Minibinder variants against ribosomal protein bL21

The target is large ribosomal subunit protein bL21 from Rhodopirellula baltica.

Target sequence: MYAIFVDGGRQYRVEPGMELDVDYRDIAAGENLKFETVLAVGAEDGLKLGAPTLDGVSVSASVLGMSQDKKIYIQKFRRRKHSKKRTGHRQKNTRIRIEEIAGV

Starting binder sequence: SRMKRIVMYLRFLLIFVDELTREYIRLKRNLELSKRKRRFFRGVRKSFRKVIRNLKREAKEAEKSDPKNVRKLRKIIKGLEANLRLLQ

Folding the sequences together gives this model.
């Protein structure tokens, strides 16, 4: 069983027990999160699609802690010839473990 | 607005829908559609029809209050209909 949910303008395809990074939020490790914007739930023998969301379906998770991406300068990777943008900031993320897909 | 949020979520849903359609086409072309997979895709087509029906209702209900986003929604509905045709 898997779910597709949306959080912070990104979509995630997840299964119970999976670990992933989501957008940062100020929630301590061991706390719980609930994602209620679920677009789809798939199983071996069926699929439920939202129009666009599934009412009564949620994804619960536990917070494992904060994580940070490595600092990357775009010019170092030659993706851009020049940039005035400040690209040295490390992106904060919140690491979570998916616990349950509820309401299915 | 509500319609703007619906359009945003549907663009995400279309990514998933496109992936399912490509997988179906691959399986069908390679003669890999087992009985279980045919049953699964029968359910997928049913779900697509239900979603399309509901979104057309939403578009009609909002066409006077939010015509700009309803136009965007109708383009997305046509994309879902195109995917449904490929799943036949």
């Amino acid at each position: 069983m898997y779910a597709i949910f949306v959080d912070g303008g990104r979509q995630y395809r997840v299964e119970p027990g999976m670990e992933l990074d989501v957008d940062y939020r100020d929630i301590a490790a061991g706390e719980n999160l609930k994602f209620e914007t679920v677009l789809a739930v798939g199983a071996e023998d069926g699929l439920k699609l939202g129009a666009p969301t599934l009412d009564g379906v949620s994804v619960s998770a536990s917070v494992l802690g904060m994580s940070q991406d490595k600092k990357i300068y775009i010019q170092k990777f030659r993706r851009r010839k020049h940039s005035k943008k400040r690209t040295g900031h490390r992106q904060k993320n919140t690491r979570i473990r998916i616990e349950e897909i509820a309401g299915v | 607005s509500r319609m703007k949020r619906i359009v945003m979520y549907l663009r995400f849903l279309l990514i998933f829908v496109d992936e399912l359609t490509r997988e179906y086409i691959r399986l069908k072309r390679n003669l890999e559609l087992s009985k279980r997979k045919r049953r699964f895709f029968r359910g997928v087509r049913k779900s697509f029809r239900k979603v399309i029906r509901n979104l057309k209702r939403e578009a009609k209900e909002a066409e006077k209050s939010d015509p700009k986003n309803v136009r965007k929604l109708r383009k997305i509905i046509k994309g879902l209909e195109a995917n449904l045709r490929l799943l036949q």

All structures and binding outcomes here are computed predictions, not laboratory measurements.

Do the binder mutations F48L and V51L together raise, lower or preserve binding? They are predicted to raise it. In the binder's helix 2, F48 rests against target L49, which the new L48 only grazes. Position 51 keeps target A51 but leaves L49, and binder L55 loses A51. These thinner contacts do not explain the gain, and neither mutation can be credited alone. This mutant becomes the template, the design on which further mutations are made.

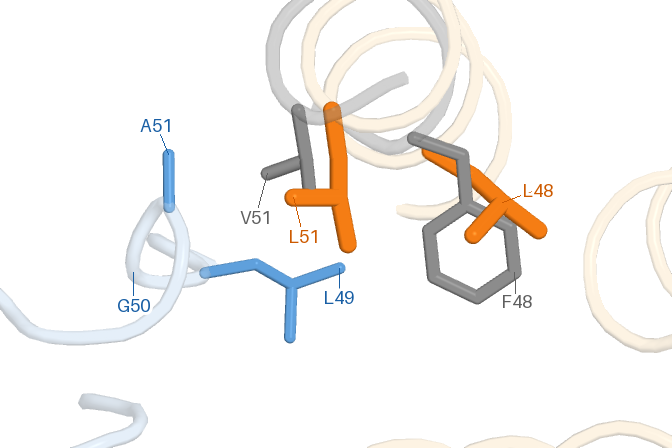
Binder mutations V51L and F48L near target L49, G50 and A51, with old side chains gray, new ones orange and target residues blue. In every panel, a dashed line is a polar contact in that particular model; the discussion ignores those that don't recur across predictions.

Does the mutant with Y9E and F16L bind less or more avidly than the template? Less avidly, by prediction, so the template stays. In helix 1, binder Y9 spans target V6, T37, L39, P52 and T53, whereas E9 reaches only T53. Binder F16 covers target Y2, I4, A40, L47 and L49, whereas L16 keeps only I4. A new hydrogen bond from binder N54 to the target A51 backbone apparently cannot compensate.

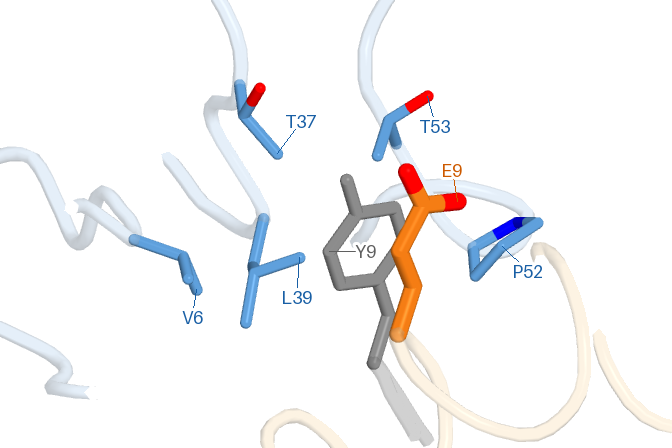
Binder mutation Y9E with target V6, T37, L39, P52 and T53.

Does L13N make the binder hold the target better? No, it is predicted to bind worse and is dropped. Binder L13, in helix 1, lies against target L39 and P52. Asparagine trades those contacts for a hydrogen bond to the P52 backbone, which probably does not repay the loss of nonpolar packing.

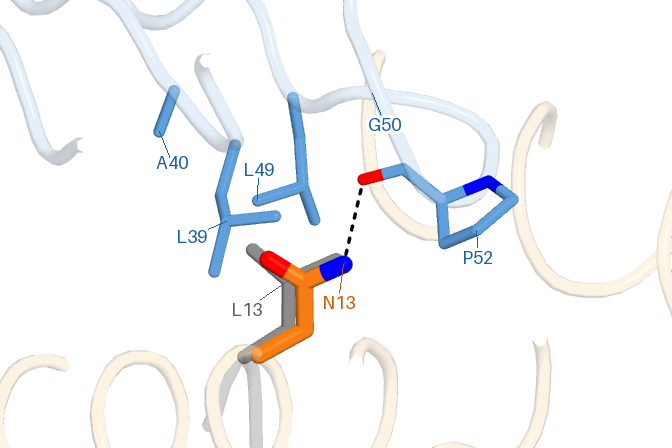
Binder mutation L13N with target L39, A40, L49, G50 and P52.

True or false: Y9E alone would cost the binder some binding. True, predicted binding falls, and the template keeps its tyrosine. This time glutamate touches only target T37, giving up V6, L39, P52 and T53. A charged side chain seems a poor substitute for a broad ring on this largely nonpolar patch, and it could account for the earlier setback with Y9E and F16L.

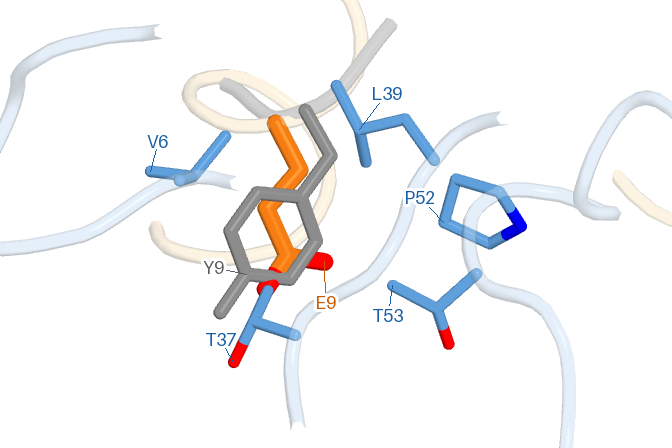
Binder mutation Y9E beside target V6, T37, L39, P52 and T53.

Does L10M compromise recognition of the target? No, modelled recognition is about the same. At this helix 1 position, leucine and methionine both lean on target P52, as might be expected of nonpolar side chains of similar size. Binder N54 also picks up target A51, without evident benefit. The template is unchanged.

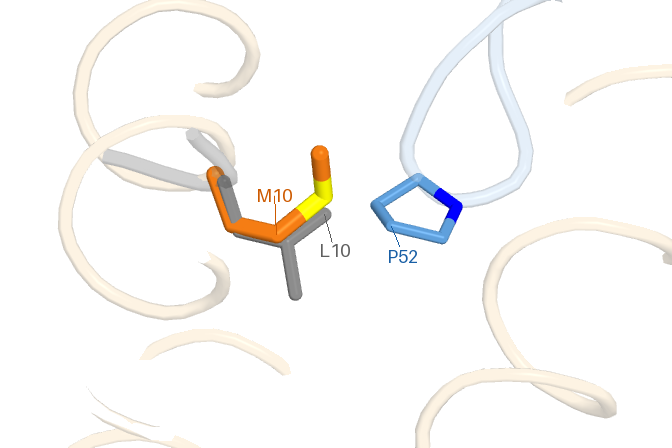
Binder mutation L10M beside target P52.

Is F16L by itself likely to hurt the interaction? No, the interaction is predicted to stay much the same, and the template retains F16. Leucine holds on to target I4 while losing Y2, A40, L47 and L49, and binder N54 gains target A51. The ring's wide reach thus appears dispensable in this template, which points to Y9E as the harmful half of the earlier pair.

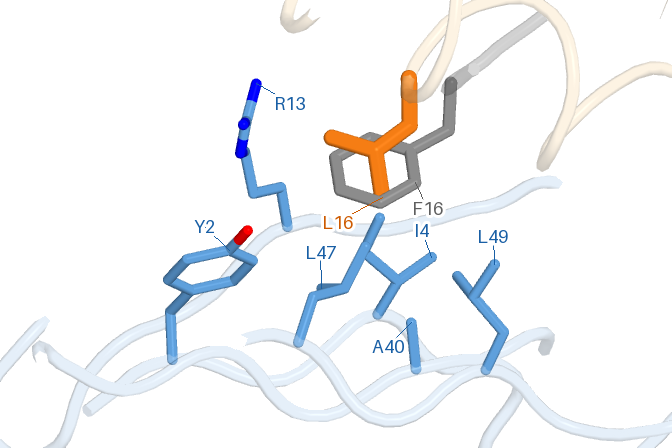
Binder mutation F16L with target Y2, I4, R13, A40, L47 and L49.

Does G43S raise, lower or preserve binding? It raises predicted binding greatly. Binder G43, in helix 2, has no lasting contact with the target, but serine forms a hydrogen bond to the backbone of target L47, in a strand. Binder S47 also gains a hydrogen bond to the target L49 backbone, and binder R36 and F40 meet target D45. The hydroxyl plausibly fastens the helix along the strand, and replacing flexible glycine may steady the helix too. This mutant is the new template.

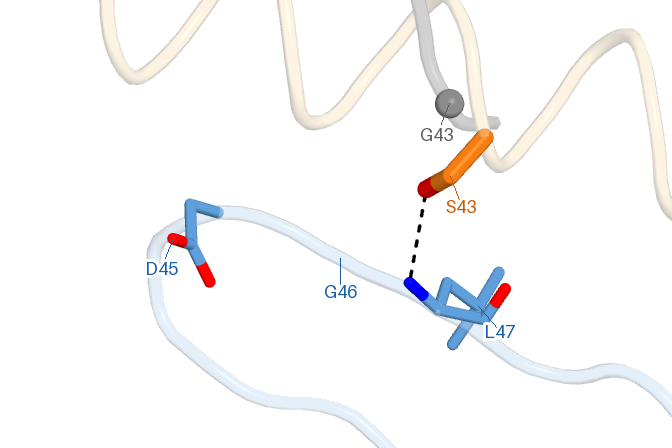
Binder mutation G43S with target D45, G46 and L47.

Does the mutant with K4E and A82R bind less or more avidly than the template? About equally avidly, as computed, so neither mutation is kept. Binder positions 4, in helix 1, and 82, in helix 3, have no persistent target contact before or after, which probably explains why their charges matter little. Binder L48 slips off target L49 at no apparent cost.

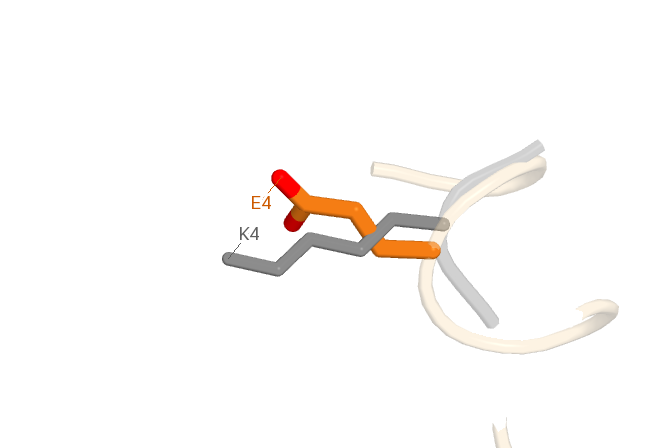
Binder mutation K4E, with no target residue near enough to be drawn.

Does L10S make the binder hold the target better? Yes, predicted binding rises sharply, and the mutation joins the template. Binder L10 presses on target P52, while serine only brushes it. Binder I6 also leaves P52, as L51 and L55 of helix 2 come to touch it and binder M8 reaches target G9. Binder L48 loses target L49, and binder N54 loses a hydrogen bond to the target A51 backbone. Since bulky methionine makes little difference here, a smaller side chain may be what lets the P52 loop settle against both helices.

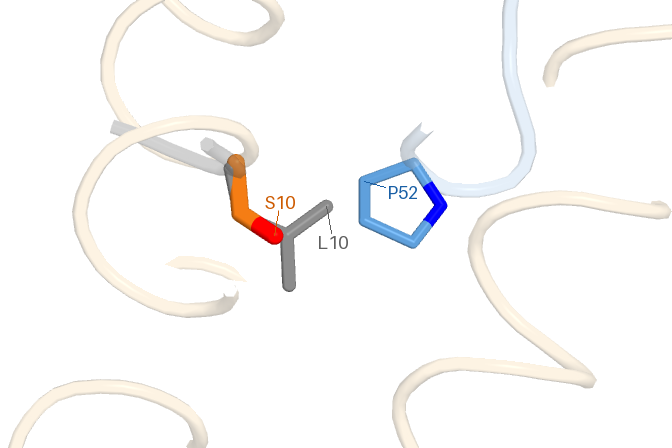
Binder mutation L10S beside target P52.

True or false: L13F with F16L would cost the binder some binding. True, modelled binding drops, and the pair is set aside. Binder F13 adds target L49 and G50 to L39 and P52, but L16 merely skims target L49, where F16 spans Y2, I4, R13, A40, L47 and L49. Binder F12 shifts from target V6, G9 and R10 to I4. A ring at position 13 may displace helix 1, though it is not tested alone, and F16L is known to be tolerated only in an earlier template.

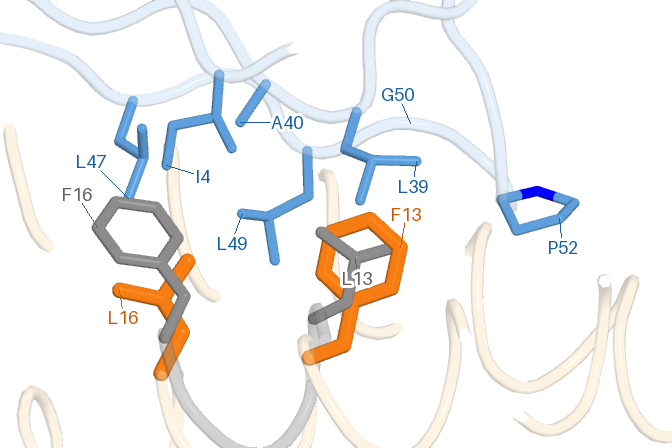
Binder mutations L13F and F16L with target I4, L39, A40, L47, L49, G50 and P52.

Do L13V and F16V together compromise recognition? Yes, predicted recognition suffers, so the template stands. Binder V13 still touches target L39 and P52, but V16 keeps only target I4. Salt bridges from binder E19 to target R13 and from binder R39 to target D45 disappear, and binder M8 leaves target G9. Valine is short and less suited to helices, so either mutation could contribute.

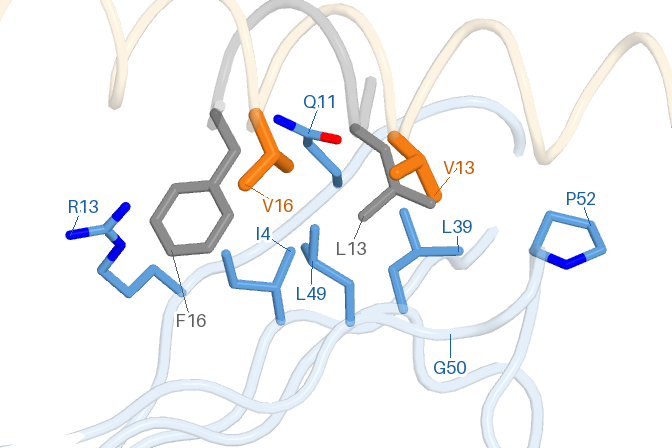
Binder mutations F16V and L13V with target I4, Q11, R13, L39, L49, G50 and P52.

Is L51P likely to hurt the interaction? Yes, it is expected to weaken it, and leucine stays. Binder L51 touches target A51 and P52, while proline keeps only A51. Binder M8 loses target G9, although binder S43 and L48 gain target G46 and L49, respectively. Proline lacks the backbone amide hydrogen that a helix uses, so it may distort helix 2 as well as shorten its reach.

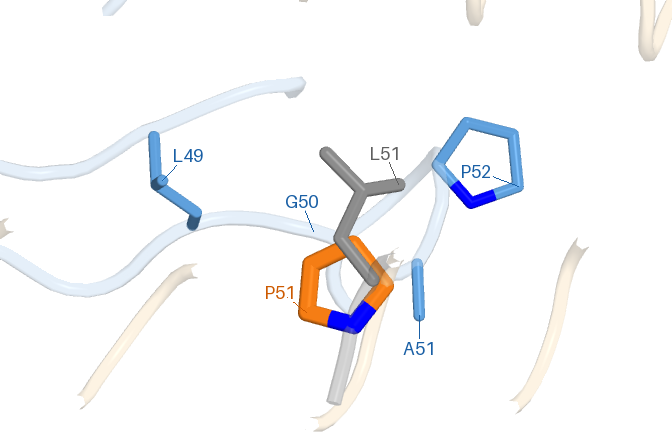
Binder mutation L51P with target L49, G50, A51 and P52.

Does S47V raise, lower or preserve binding? It lowers predicted binding and is not carried forward. In helix 2, binder S47 touches target L49 and hydrogen-bonds to its backbone. Valine contacts target L47 and L49 but has no hydroxyl for that bond. Binder I6, L13 and L51 gain nonpolar contacts, yet binder R36, R39 and F40 all let go of target D45. The serine's bond seems to position the helix in a way that extra packing cannot.

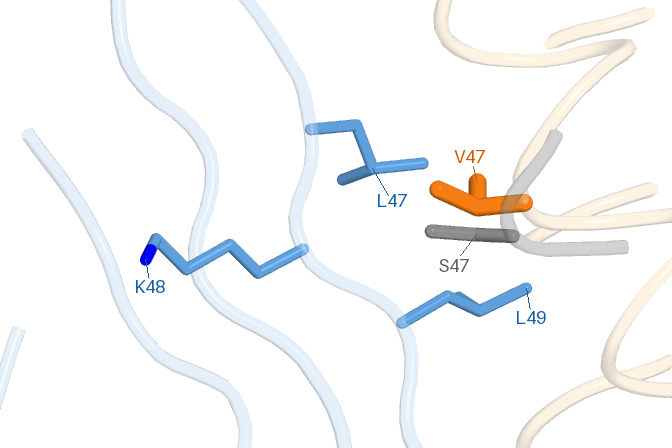
Binder mutation S47V with target L47, K48 and L49.

Does the mutant with F16H and K78R bind less or more avidly than the template? About equally avidly, by prediction, so the template remains. Binder H16 covers only target Y2 and I4, but adds a hydrogen bond to Y2 that may offset the narrower contact. Binder F40 gains target A43. Position 78, in helix 3, makes no stable target contact as lysine or arginine.

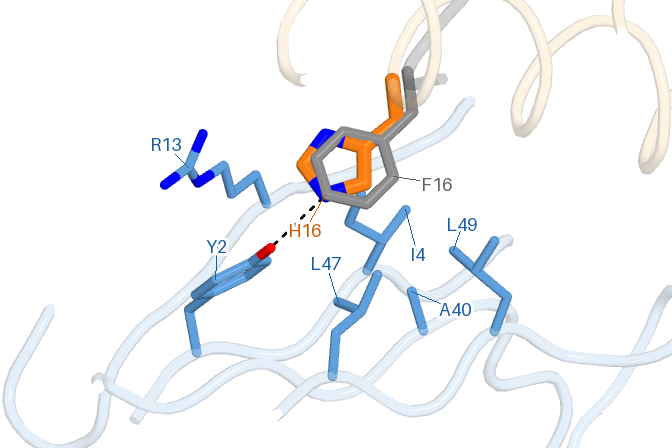
Binder mutation F16H with target Y2, I4, R13, A40, L47 and L49.

Do S43N and L51D make the binder hold the target better? No, predicted binding is far worse, and both are discarded. Binder N43 loses serine's hydrogen bond to the target L47 backbone and hardly reaches that residue. Binder D51 leaves target P52 and sets a charge against nonpolar L49 and A51. In helix 1, L13 loses target L39 and P52, and M8 loses target G9. The missing bond and the awkward charge are both plausible causes, and this mutant cannot separate them.

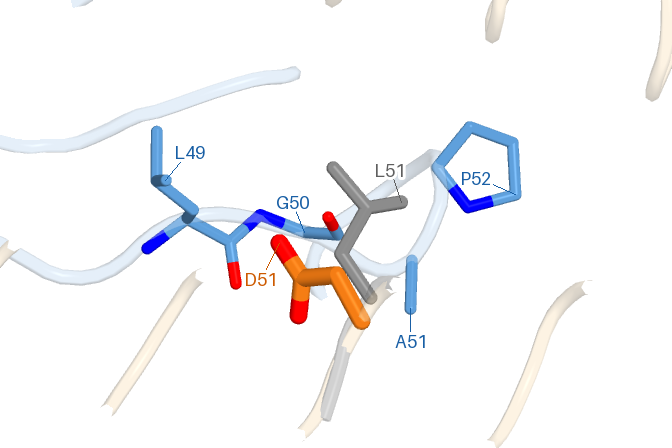
Binder mutation L51D with target L49, G50, A51 and P52.

True or false: F16V with S47I would cost the binder some binding. True, and the predicted loss is large, so the template is kept. Binder V16 makes only glancing contact with target I4 and L49, while binder I47 touches L49 without serine's backbone hydrogen bond. Binder R36 loses its packing against target E44, and binder R39 and F40 lose target D45. Loosening both helices at once may explain the severity, though neither mutation is isolated.

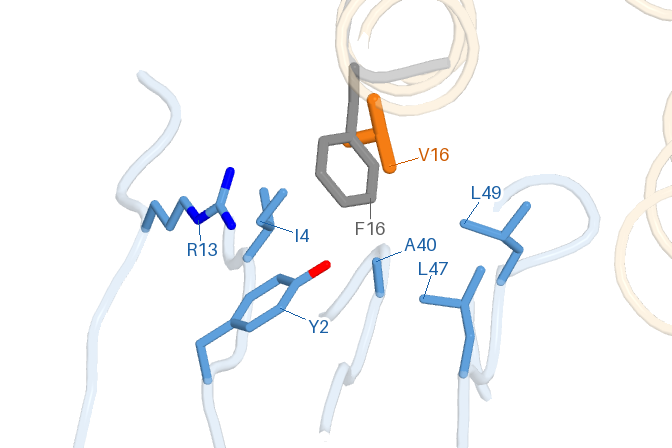
Binder mutation F16V with target Y2, I4, R13, A40, L47 and L49.

The best design overall carries L10S, G43S, F48L and V51L. Its interface is confidently modelled, and it is predicted to bind far better than the start.

Final binder sequence: SRMKRIVMYSRFLLIFVDELTREYIRLKRNLELSKRKRRFFRSVRKSLRKLIRNLKREAKEAEKSDPKNVRKLRKIIKGLEANLRLLQ

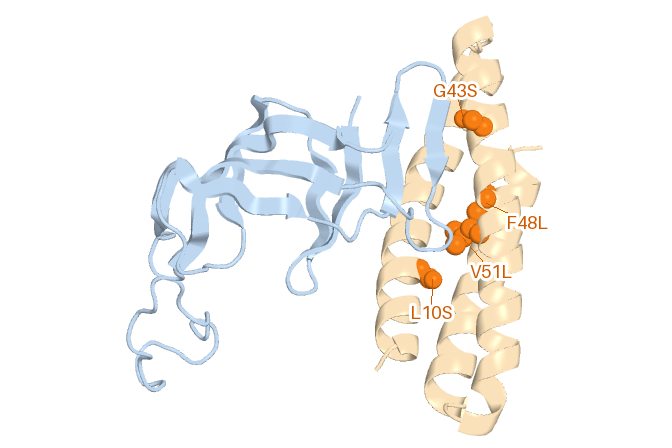
The whole final complex, with the target pale blue, the binder pale orange and side chains that differ from the start as orange spheres.

Against this target, the predictions favor a largely nonpolar face on binder helix 1: tyrosine at 9 over target V6, T37, L39, P52 and T53, and leucine at 13 against target L39 and P52. Binder F12 extends this face, though it is never varied. Position 16 reaches furthest as phenylalanine but can tolerate leucine or histidine, and position 10 does better with small serine than with leucine or methionine.

On helix 2, the predictions favor serines at 43 and 47, hydrogen-bonded to the backbone of target L47 and L49, and leucine at 51 against target A51 and P52. Salt bridges from binder E19, R36 and R39 to target R13, E44 and D45, respectively, border the site but are not tested directly. The predictions argue against glutamate at 9, asparagine at 13, valine at 47 and proline at 51. On the weaker evidence of paired mutations, they also discourage phenylalanine or valine at 13, valine at 16, asparagine at 43, isoleucine at 47 and aspartate at 51.